Computed effects of mutations in a 69-residue minibinder against the translation inhibitor RaiA

An arginine on a β-strand, flanked by threonine and histidine side chains, is the most distinctive feature of the site studied here. It belongs to RaiA, the ribosome-associated translation inhibitor from a Deltaproteobacteria bacterium. Structures and outcomes alike were computed, not measured; the effects reported are likely, but remain unverified.

Target sequence: MKLSVTFRHLETDRAVKQYIQEKVKKLEKYMMNPKEGHVVLSVEKFLHSAEMTMVGDGMTYISEGKDRDLYTAIDQMVEKMDRQIREKREKGKRKNLSQRRKKAKPVE
Starting binder: DELLRLYRQFARLARRHPQFRRLVRRFADFLAYRAERREGDEEEEEEIREEEEFFLRLLRYAIRELQNQ

The two are predicted to dock like this:
């Protein structure tokens, strides 16, 4: 998966970027067709925020984590993303109407 | 500015789709950040450009999905 990381109001840190890449790589195991994702890291008054937007399997996923510790915020972001991927994947299997786009239906 | 144009189009289409509110906010936050930046070092500028490219692809995809209803 193509992954980019942006540091806002933080100096870029190769170790942090690698940590994110390794954690996100584990998320890819639960996706059939991961396409790309983006992570934004920021800090304001000692509160770190990690926000992720990911596209794959015809879906868009958004998660965030916040903590005084940057790595903890990243862990929260990844954990929430993992949960969303697993939940949407399970919902998709139960529908068993793969290939159909739900947004094409008039009632939606 | 193509990103801004696509964002405005997406925001209009997404008004009737509450599930996209977080995504619209995410785009707006990026646009505000990009507009606030005047100049940075080359590394920061490259990261902003990469984020812009990601959002361009995402916006085009999301607009197409909403227009196919």
């Amino acid at each position: 998966m193509k992954l980019s990381v942006t540091f806002r109001h933080l100096e870029t840190d190769r170790a942090v970027k690698q940590y994110i890449q390794e954690k996100v790589k584990k998320l890819e195991k639960y996706m059939m067709n991961p396409k790309e994702g983006h992570v934004v890291l920021s800090v304001e008054k000692f509160l770190h925020s990690a926000e992720m937007t990911m596209v794959g399997d015809g879906m868009t996923y958004i998660s965030e984590g916040k903590d005084r510790d940057l790595y903890t915020a990243i862990d929260q972001m990844v954990e929430k993303m993992d949960r969303q991927i697993r939940e949407k994947r399970e919902k998709g299997k139960r529908k068993n109407l793969s290939q159909r786009r739900k947004k094409a239906k008039p009632v939606e | 500015d193509e990103l801004l144009r696509l964002y405005r189009q997406f925001a209009r289409l997404a008004r009737r789709h509450p599930q996209f509110r977080r995504l619209v906010r995410r785009f707006a936050d990026f646009l505000a950040y990009r507009a606030e930046r005047r100049e940075g070092d080359e590394e920061e500028e490259e990261e902003i450009r990469e984020e812009e490219e990601f959002f361009l692809r995402l916006l085009r995809y999301a607009i197409r999905e909403l227009q196919n209803q």

The arginine is target R8. In the starting model, E51 on the binder's helix 3 formed a salt bridge with it, hydrogen-bonded to target T6 and packed on target H38. Nearby on helix 3, F54 lay against target E36, G37, H38 and T53, and R57 paired with target E36 despite the like charge of target K2. On helix 2, R26 formed a salt bridge with target E51, L23 and R22 covered target I62, and Y33 packed on R8. Each design below was compared with the parent, the best design up to that point.

Design 1. Mutant E43K, N68T and Q69T; predicted target binding preserved. The parent stayed the starting binder. On helix 3, E43 had hydrogen-bonded to target T12, a loop residue, whereas K43 made only slight contact with it. T68 and T69, at the C-terminal end, touched the target no more than their predecessors had. The T12 hydrogen bond may therefore have contributed little, or its loss may have been offset elsewhere.

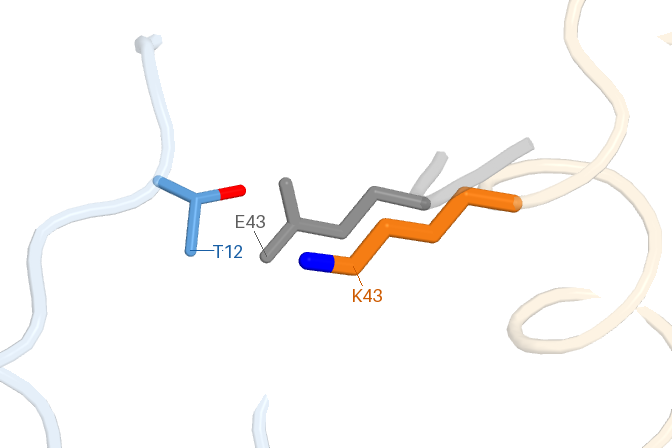
Close-up of E43K beside target T12, with the old side chain in gray, the new one in orange and the target residue in blue. Only one of the repeated predictions is pictured each time, with dashes for its possible hydrogen bonds; the text counts only contacts that most of the models share.

Design 2. In comparison to the parent, the binder carrying Q9E, E47Q and Y61R showed a predicted gain in affinity for the target, and became the new parent. Q9, on helix 1, made no steady contact before or after. On helix 3, E47 had only grazed the target, while Q47 packed on T6 and its side chain hydrogen-bonded to the backbone of F7. R61 exchanged a hydrogen bond to the G58 backbone for a salt bridge with target E36 and packing on V55. The added charge pairing plausibly helped, but the mutations were not separated.

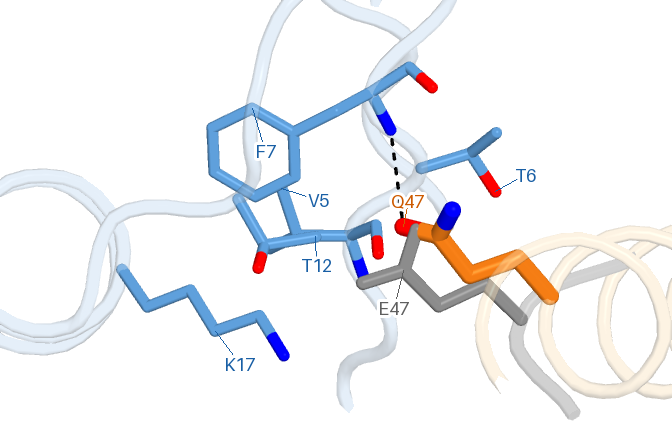
Close-up of E47Q with target residues V5, T6, F7, T12 and K17.

Design 3. Had the binder taken on R22V, R26M and R57K, the predicted result would have been a loss of binding; the parent was retained. In the parent, R22 and R26 on helix 2 hydrogen-bonded to the backbones of target I62 and M52 respectively, and R26 also formed a salt bridge with target E51. R57 paired with target E36. The variant could not be placed reliably, so its new contacts are unknown. Methionine carries no charge to pair with target E51, a likely part of the cost.

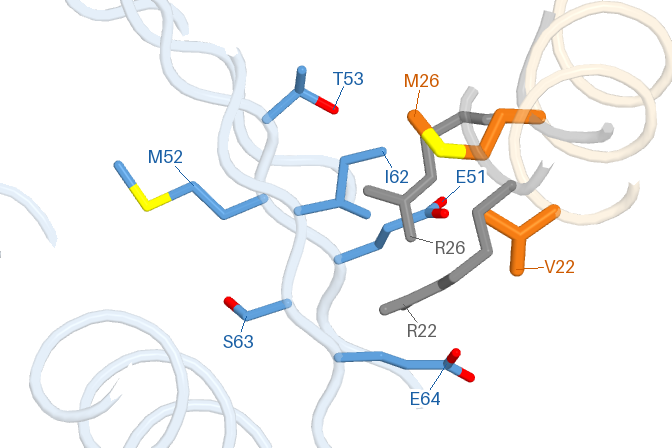
Close-up of R22V and R26M with target residues E51, M52, T53, I62, S63 and E64.

Design 4. Flag on E43T, Q47I and E50L, all on helix 3: a large predicted affinity loss, and no change of parent. E43 had hydrogen-bonded to and packed on target T12, Q47 had packed on T6 and bonded to the F7 backbone, and E50 had brushed S4. The model gave no trustworthy position for the replacements. Isoleucine has no side-chain group able to replace Q47's hydrogen bond, which may account for some of the loss.

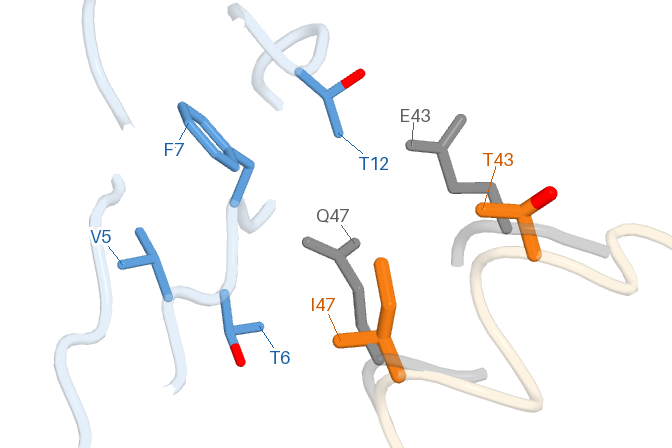
Close-up of E43T and Q47I with target residues V5, T6, F7 and T12.

Design 5. After E51T, F54I and R57Y, the affinity for the target was predicted to be far lower, and the parent stood. These helix 3 positions had supplied the salt bridge to R8, the aromatic packing across E36, G37, H38 and T53, and the salt bridge to target E36. The variant's own pose was too uncertain to read. Neither threonine nor tyrosine carries the charge needed to restore the two lost salt bridges, a probable contributor.

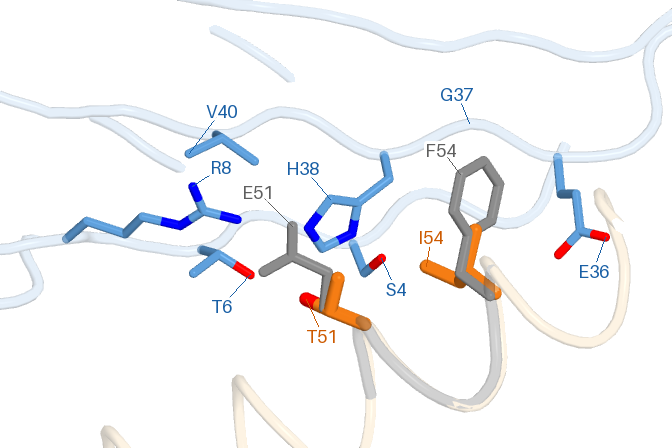
Close-up of E51T and F54I, laid onto the parent's pose, with target residues S4, T6, R8, E36, G37, H38 and V40.

Design 6. It was through R22K, R26E and E50Q that the binder was modified, and its predicted affinity for the target fell; the parent was kept. K22 still packed on I62 but lost the hydrogen bond to its backbone. E26 still packed on target E51, now with like charges close together in place of a salt bridge. Q50 grazed S4 as E50 had. Binder E51 gained hydrogen bonds to T6 and H38, yet E43 lost its bond to T12. The reversed charge at position 26 is the likeliest cause.

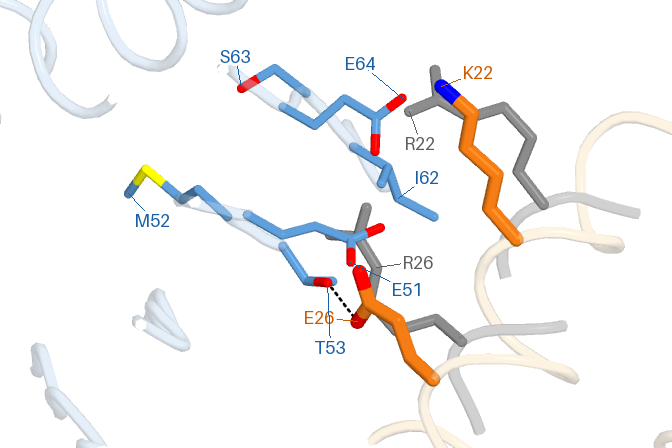
Close-up of R22K and R26E with target residues E51, M52, T53, I62, S63 and E64.

Design 7. Mutant R22E, G40P and A62L; predicted target binding enhanced, making this the new parent. E22 continued to pack on I62, although it lost R22's backbone hydrogen bond and brought a like charge near target E51. P40, in the loop between helices 2 and 3, touched nothing on the target, and L62 on helix 3 only skimmed T60. Neighboring R25 gained a salt bridge with target E51, which may have outweighed the repulsion. Which mutation mattered remains unresolved.

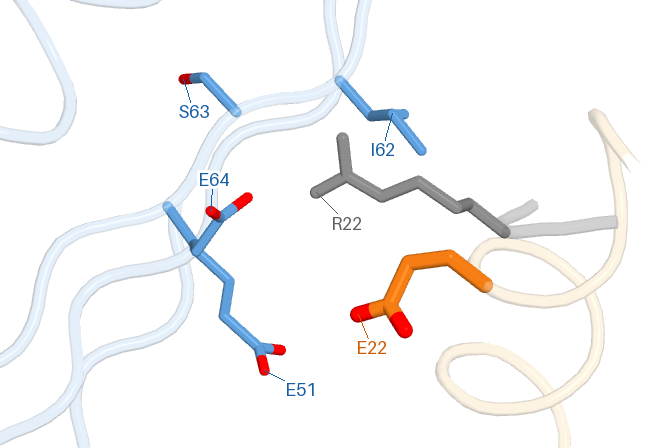
Close-up of R22E with target residues E51, I62, S63 and E64.

Design 8. In comparison to the parent, the binder carrying R16G, H17R and E53G showed a predicted gain in affinity for the target, and it was carried forward. Positions 16 and 17 lie in the loop between helices 1 and 2, and position 53 is on helix 3. None had a steady target contact before or after the change, so the contacts do not explain the gain.

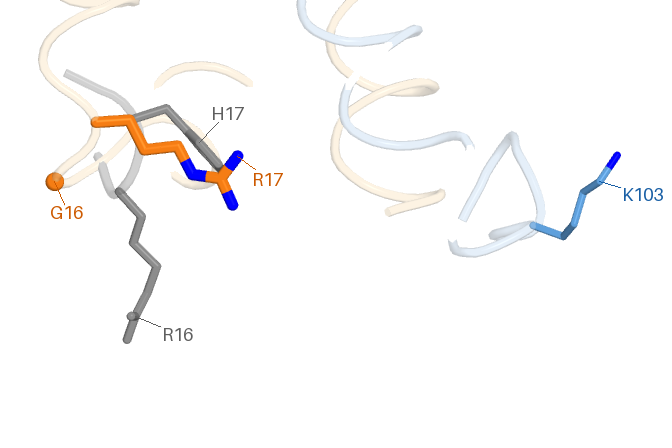
Close-up of R16G and H17R with target residue K103.

Design 9. Had the binder taken on Q19E, E52Y and L59A, the predicted result would have been an improvement in binding; this became the parent. Position 19 is on helix 2, and positions 52 and 59 are on helix 3. All three stayed clear of the target in both models. L23 gained packing on T60, but nothing links that shift to a particular mutation, and the reason for the gain is open.

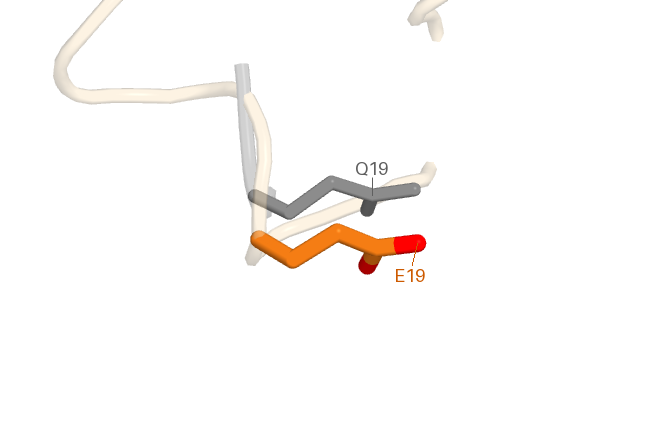
Close-up of Q19E, where no target residue is close enough to be drawn.

Design 10. Flag on F20Y and F27I, both on helix 2: a predicted affinity gain, with the parent replaced accordingly. Neither position made steady contact with the target before or after. The one recorded addition was on helix 3, where F55 came to pack on H38. That extra aromatic contact might have helped, though how the helix 2 changes would produce it is unclear.

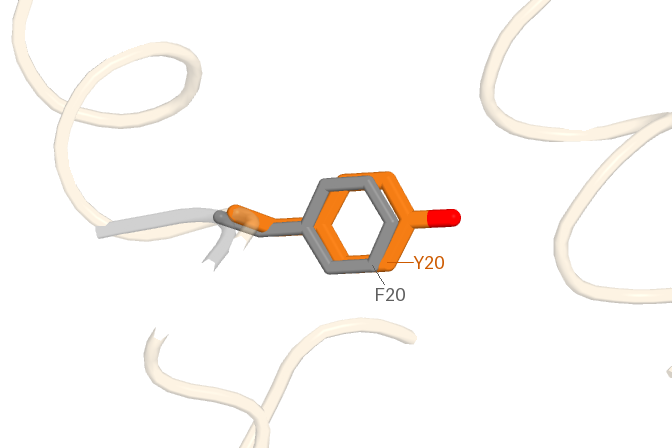
Close-up of F20Y, where no target residue is close enough to be drawn.

Design 11. After R26K, E36Y and L58W, the affinity for the target was predicted to be far lower, leaving the parent in place. By this stage R26 paired with target E51, packed on I62, and hydrogen-bonded to T53 and the backbones of M52 and S63. Binder E36 had grazed H9; L58 had grazed T53, V55 and T60. No reliable pose emerged. Lysine keeps the positive charge but has fewer hydrogen-bonding groups than arginine, a plausible weakness here.

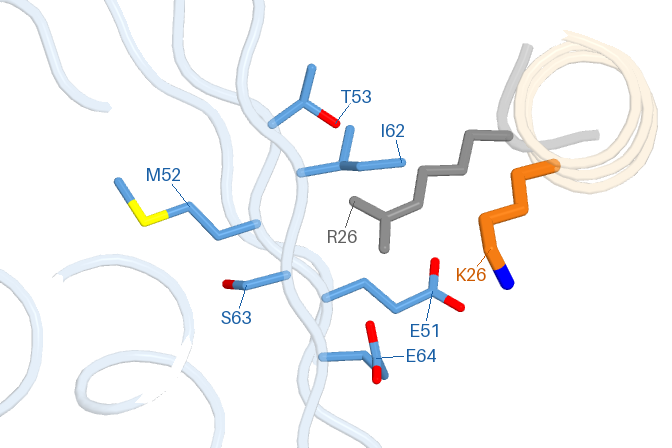
Close-up of R26K, laid onto the parent's pose, with target residues E51, M52, T53, I62, S63 and E64.

Design 12. It was through Y33P, E51A and F54I that the binder was modified, and its predicted affinity for the target fell steeply; the parent was unchanged. Y33 had packed on R8 and H9, E51 had held R8, T6 and H38, and F54 had covered E36 to H38 and T53. The replacements had no dependable placement. Proline is usually disruptive within a helix, so Y33P may have cost more than its own contacts.

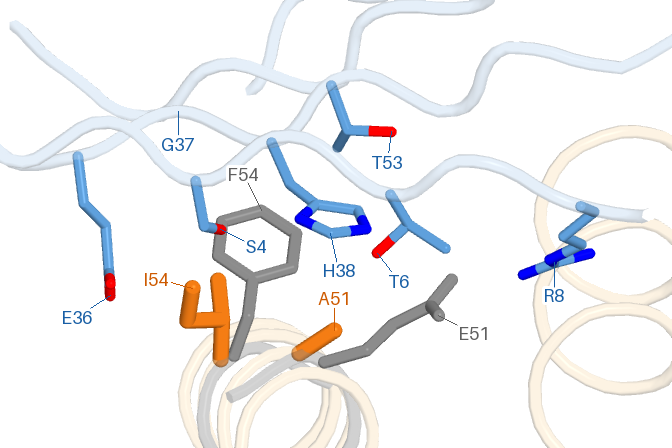
Close-up of E51A and F54I, laid onto the parent's pose, with target residues S4, T6, R8, E36, G37, H38 and T53.

Design 13. Mutant E22V, L23F and R57K; predicted target binding greatly diminished, and the parent held. Here the contacts were nearly all kept. V22 packed on I62 without E22's like charge near target E51, F23 packed on T60 and I62 as L23 had, and K57 retained the salt bridge with target E36. L58 even gained packing on T53. The contacts leave this large loss unexplained.

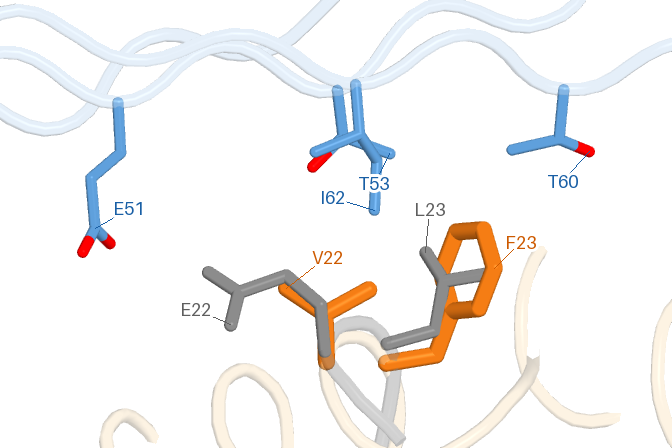
Close-up of E22V and L23F with target residues E51, T53, T60 and I62.

Design 14. In comparison to the parent, the binder carrying R26K, F30N and E51I showed a large predicted loss of affinity for the target and was not carried forward. K26 kept the salt bridge with target E51 and the packing on I62, but lost the hydrogen bonds to T53, M52 and S63. N30 lost F30's slight contact with R8. I51 still packed on T6 and H38, but being uncharged it could not pair with R8, probably one source of the loss.

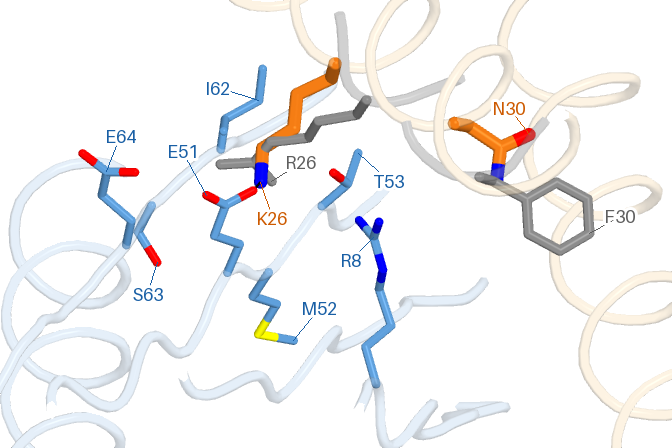
Close-up of R26K and F30N with target residues R8, E51, M52, T53, I62, S63 and E64.

Design 15. Had the binder taken on F54Q and L58I, the predicted result would have been a large loss of binding, so the parent remained. F54 had packed on E36, G37, H38 and T53, while L58 had made only light contact with T53, V55 and T60. The new side chains could not be positioned with confidence. Glutamine is polar and lacks an aromatic ring, which makes it a doubtful substitute for F54's packing.

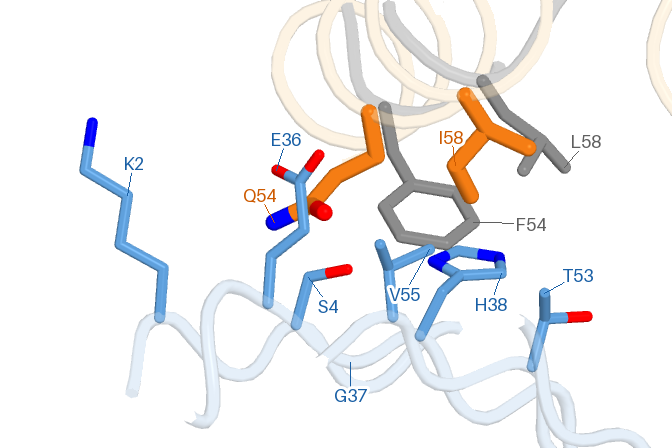
Close-up of F54Q and L58I with target residues K2, S4, E36, G37, H38, T53 and V55.

Design 16. Flag on F30E and F54A: a large predicted affinity loss, and the parent was kept. F30, on helix 2, had only skimmed R8, whereas F54 had been a broad packing residue. The resulting pose was unreliable. Alanine is far smaller than phenylalanine and would probably leave much of that surface uncovered.

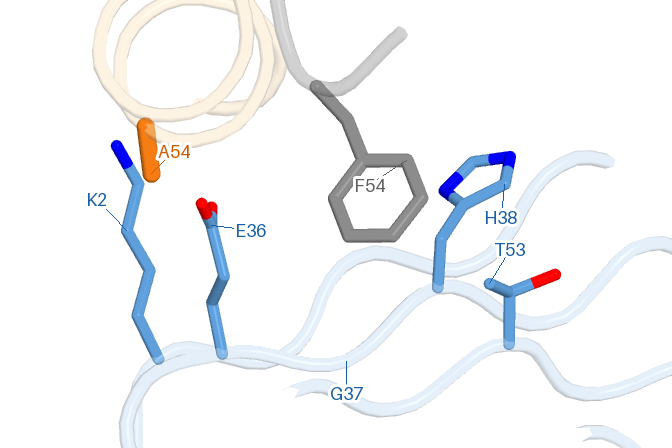
Close-up of F54A, laid onto the parent's pose, with target residues K2, E36, G37, H38 and T53.

Design 17. After D29E, F54W and L58I, the affinity for the target was predicted to be far lower, and the parent did not change. W54 packed on the same four residues as F54, and I58 packed on V55. E29, on helix 2, brought a like charge near target E51. Elsewhere, L23 lost T60, R26 lost its packing on I62 and F55 lost H38. Tryptophan's greater bulk may have disturbed these neighbors.

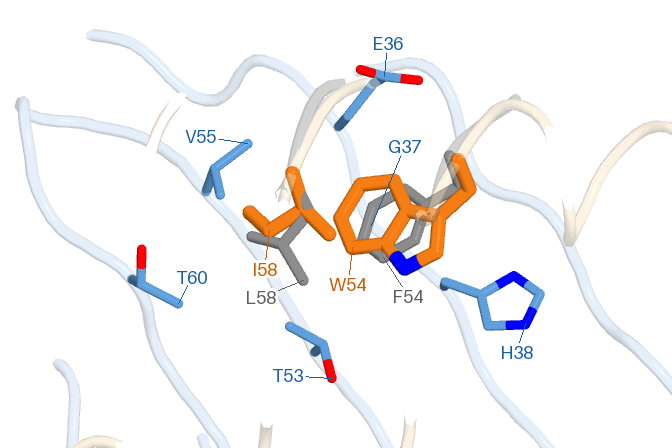
Close-up of F54W and L58I with target residues E36, G37, H38, T53, V55 and T60.

Design 18. It was through L23N, E51L and F54I that the binder was modified, and its predicted affinity for the target dropped sharply; the parent stayed. L23 had packed on T60 and I62, E51 had paired with R8, and F54 had packed around H38. No confident arrangement replaced them. Leucine at position 51 is uncharged, so the loss of pairing with R8 is a likely factor.

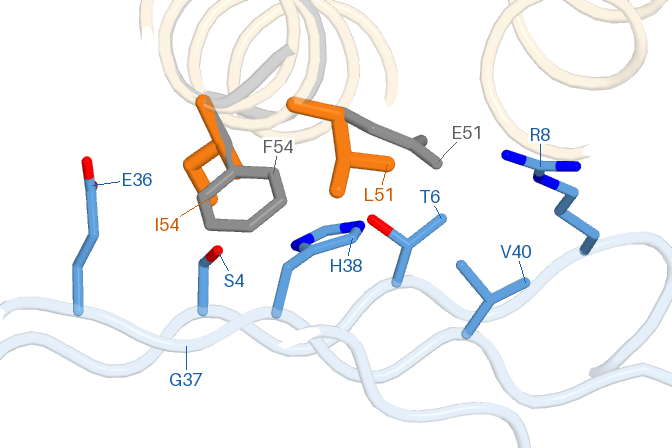
Close-up of E51L and F54I, laid onto the parent's pose, with target residues S4, T6, R8, E36, G37, H38 and V40.

Design 19. Mutant F30Y, Y33L and E51R; predicted target binding greatly diminished, and the parent was retained. Y30 lost the faint contact with R8, and L33 kept packing on R8 but not H9. R51 still hydrogen-bonded to T6 and packed on H38, but the salt bridge was gone. Placing a positive side chain where a negative one had paired with R8 probably weakened the site.

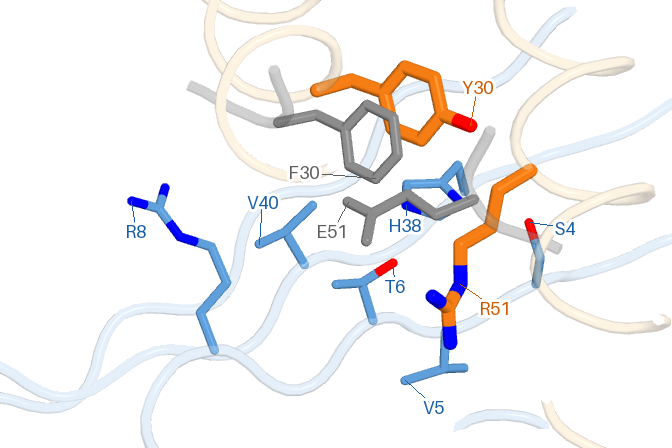
Close-up of F30Y and E51R with target residues S4, V5, T6, R8, H38 and V40.

The best design overall was design 10, predicted to bind far better than the starting binder.

Final binder: DELLRLYREFARLARGRPEYRELVRRIADFLAYRAERREPDEEEEEQIREEYGFFLRLARRLIRELQNQ

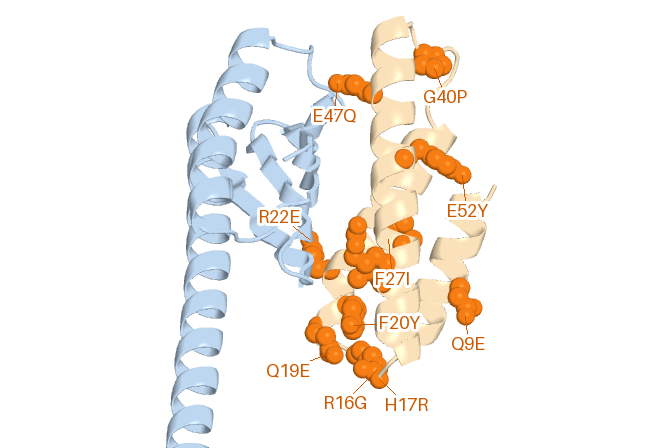
The whole final complex, with the target in pale blue, the binder in pale orange and the side chains that differ from the start as orange spheres.

What the predictions favor is a charged and aromatic core held constant. Position 51 should be acidic to pair with target R8: threonine, alanine, isoleucine, leucine and arginine all came with large losses. Position 54 should be phenylalanine, lying over E36, G37, H38 and T53, since isoleucine, glutamine, alanine and tryptophan fared no better. Position 26 should be arginine, opposite target E51; methionine, glutamate and lysine all accompanied losses. These changes always came with others, so each position's share is uncertain.

Around that core, the predictions favor arginine at 57 and 61 near target E36, glutamine at 47 for T6 and the F7 backbone, leucine at 23 for T60 and I62, and tyrosine at 33 beside R8 and H9. The support is weaker here: R57K kept its contacts in a design that still lost heavily. Position 22 accepted glutamate within an improved design, and position 43 tolerated lysine without a predicted change.

The things to avoid are uncharged or positive side chains facing R8, negative ones added near target E51 without a compensating partner, and replacements for F54. Several gains came with mutations away from the target, at positions 16, 17, 19, 20, 27, 52, 53 and 59. Such positions appear to be safer places to explore than the core, even though the contacts do not show why they helped.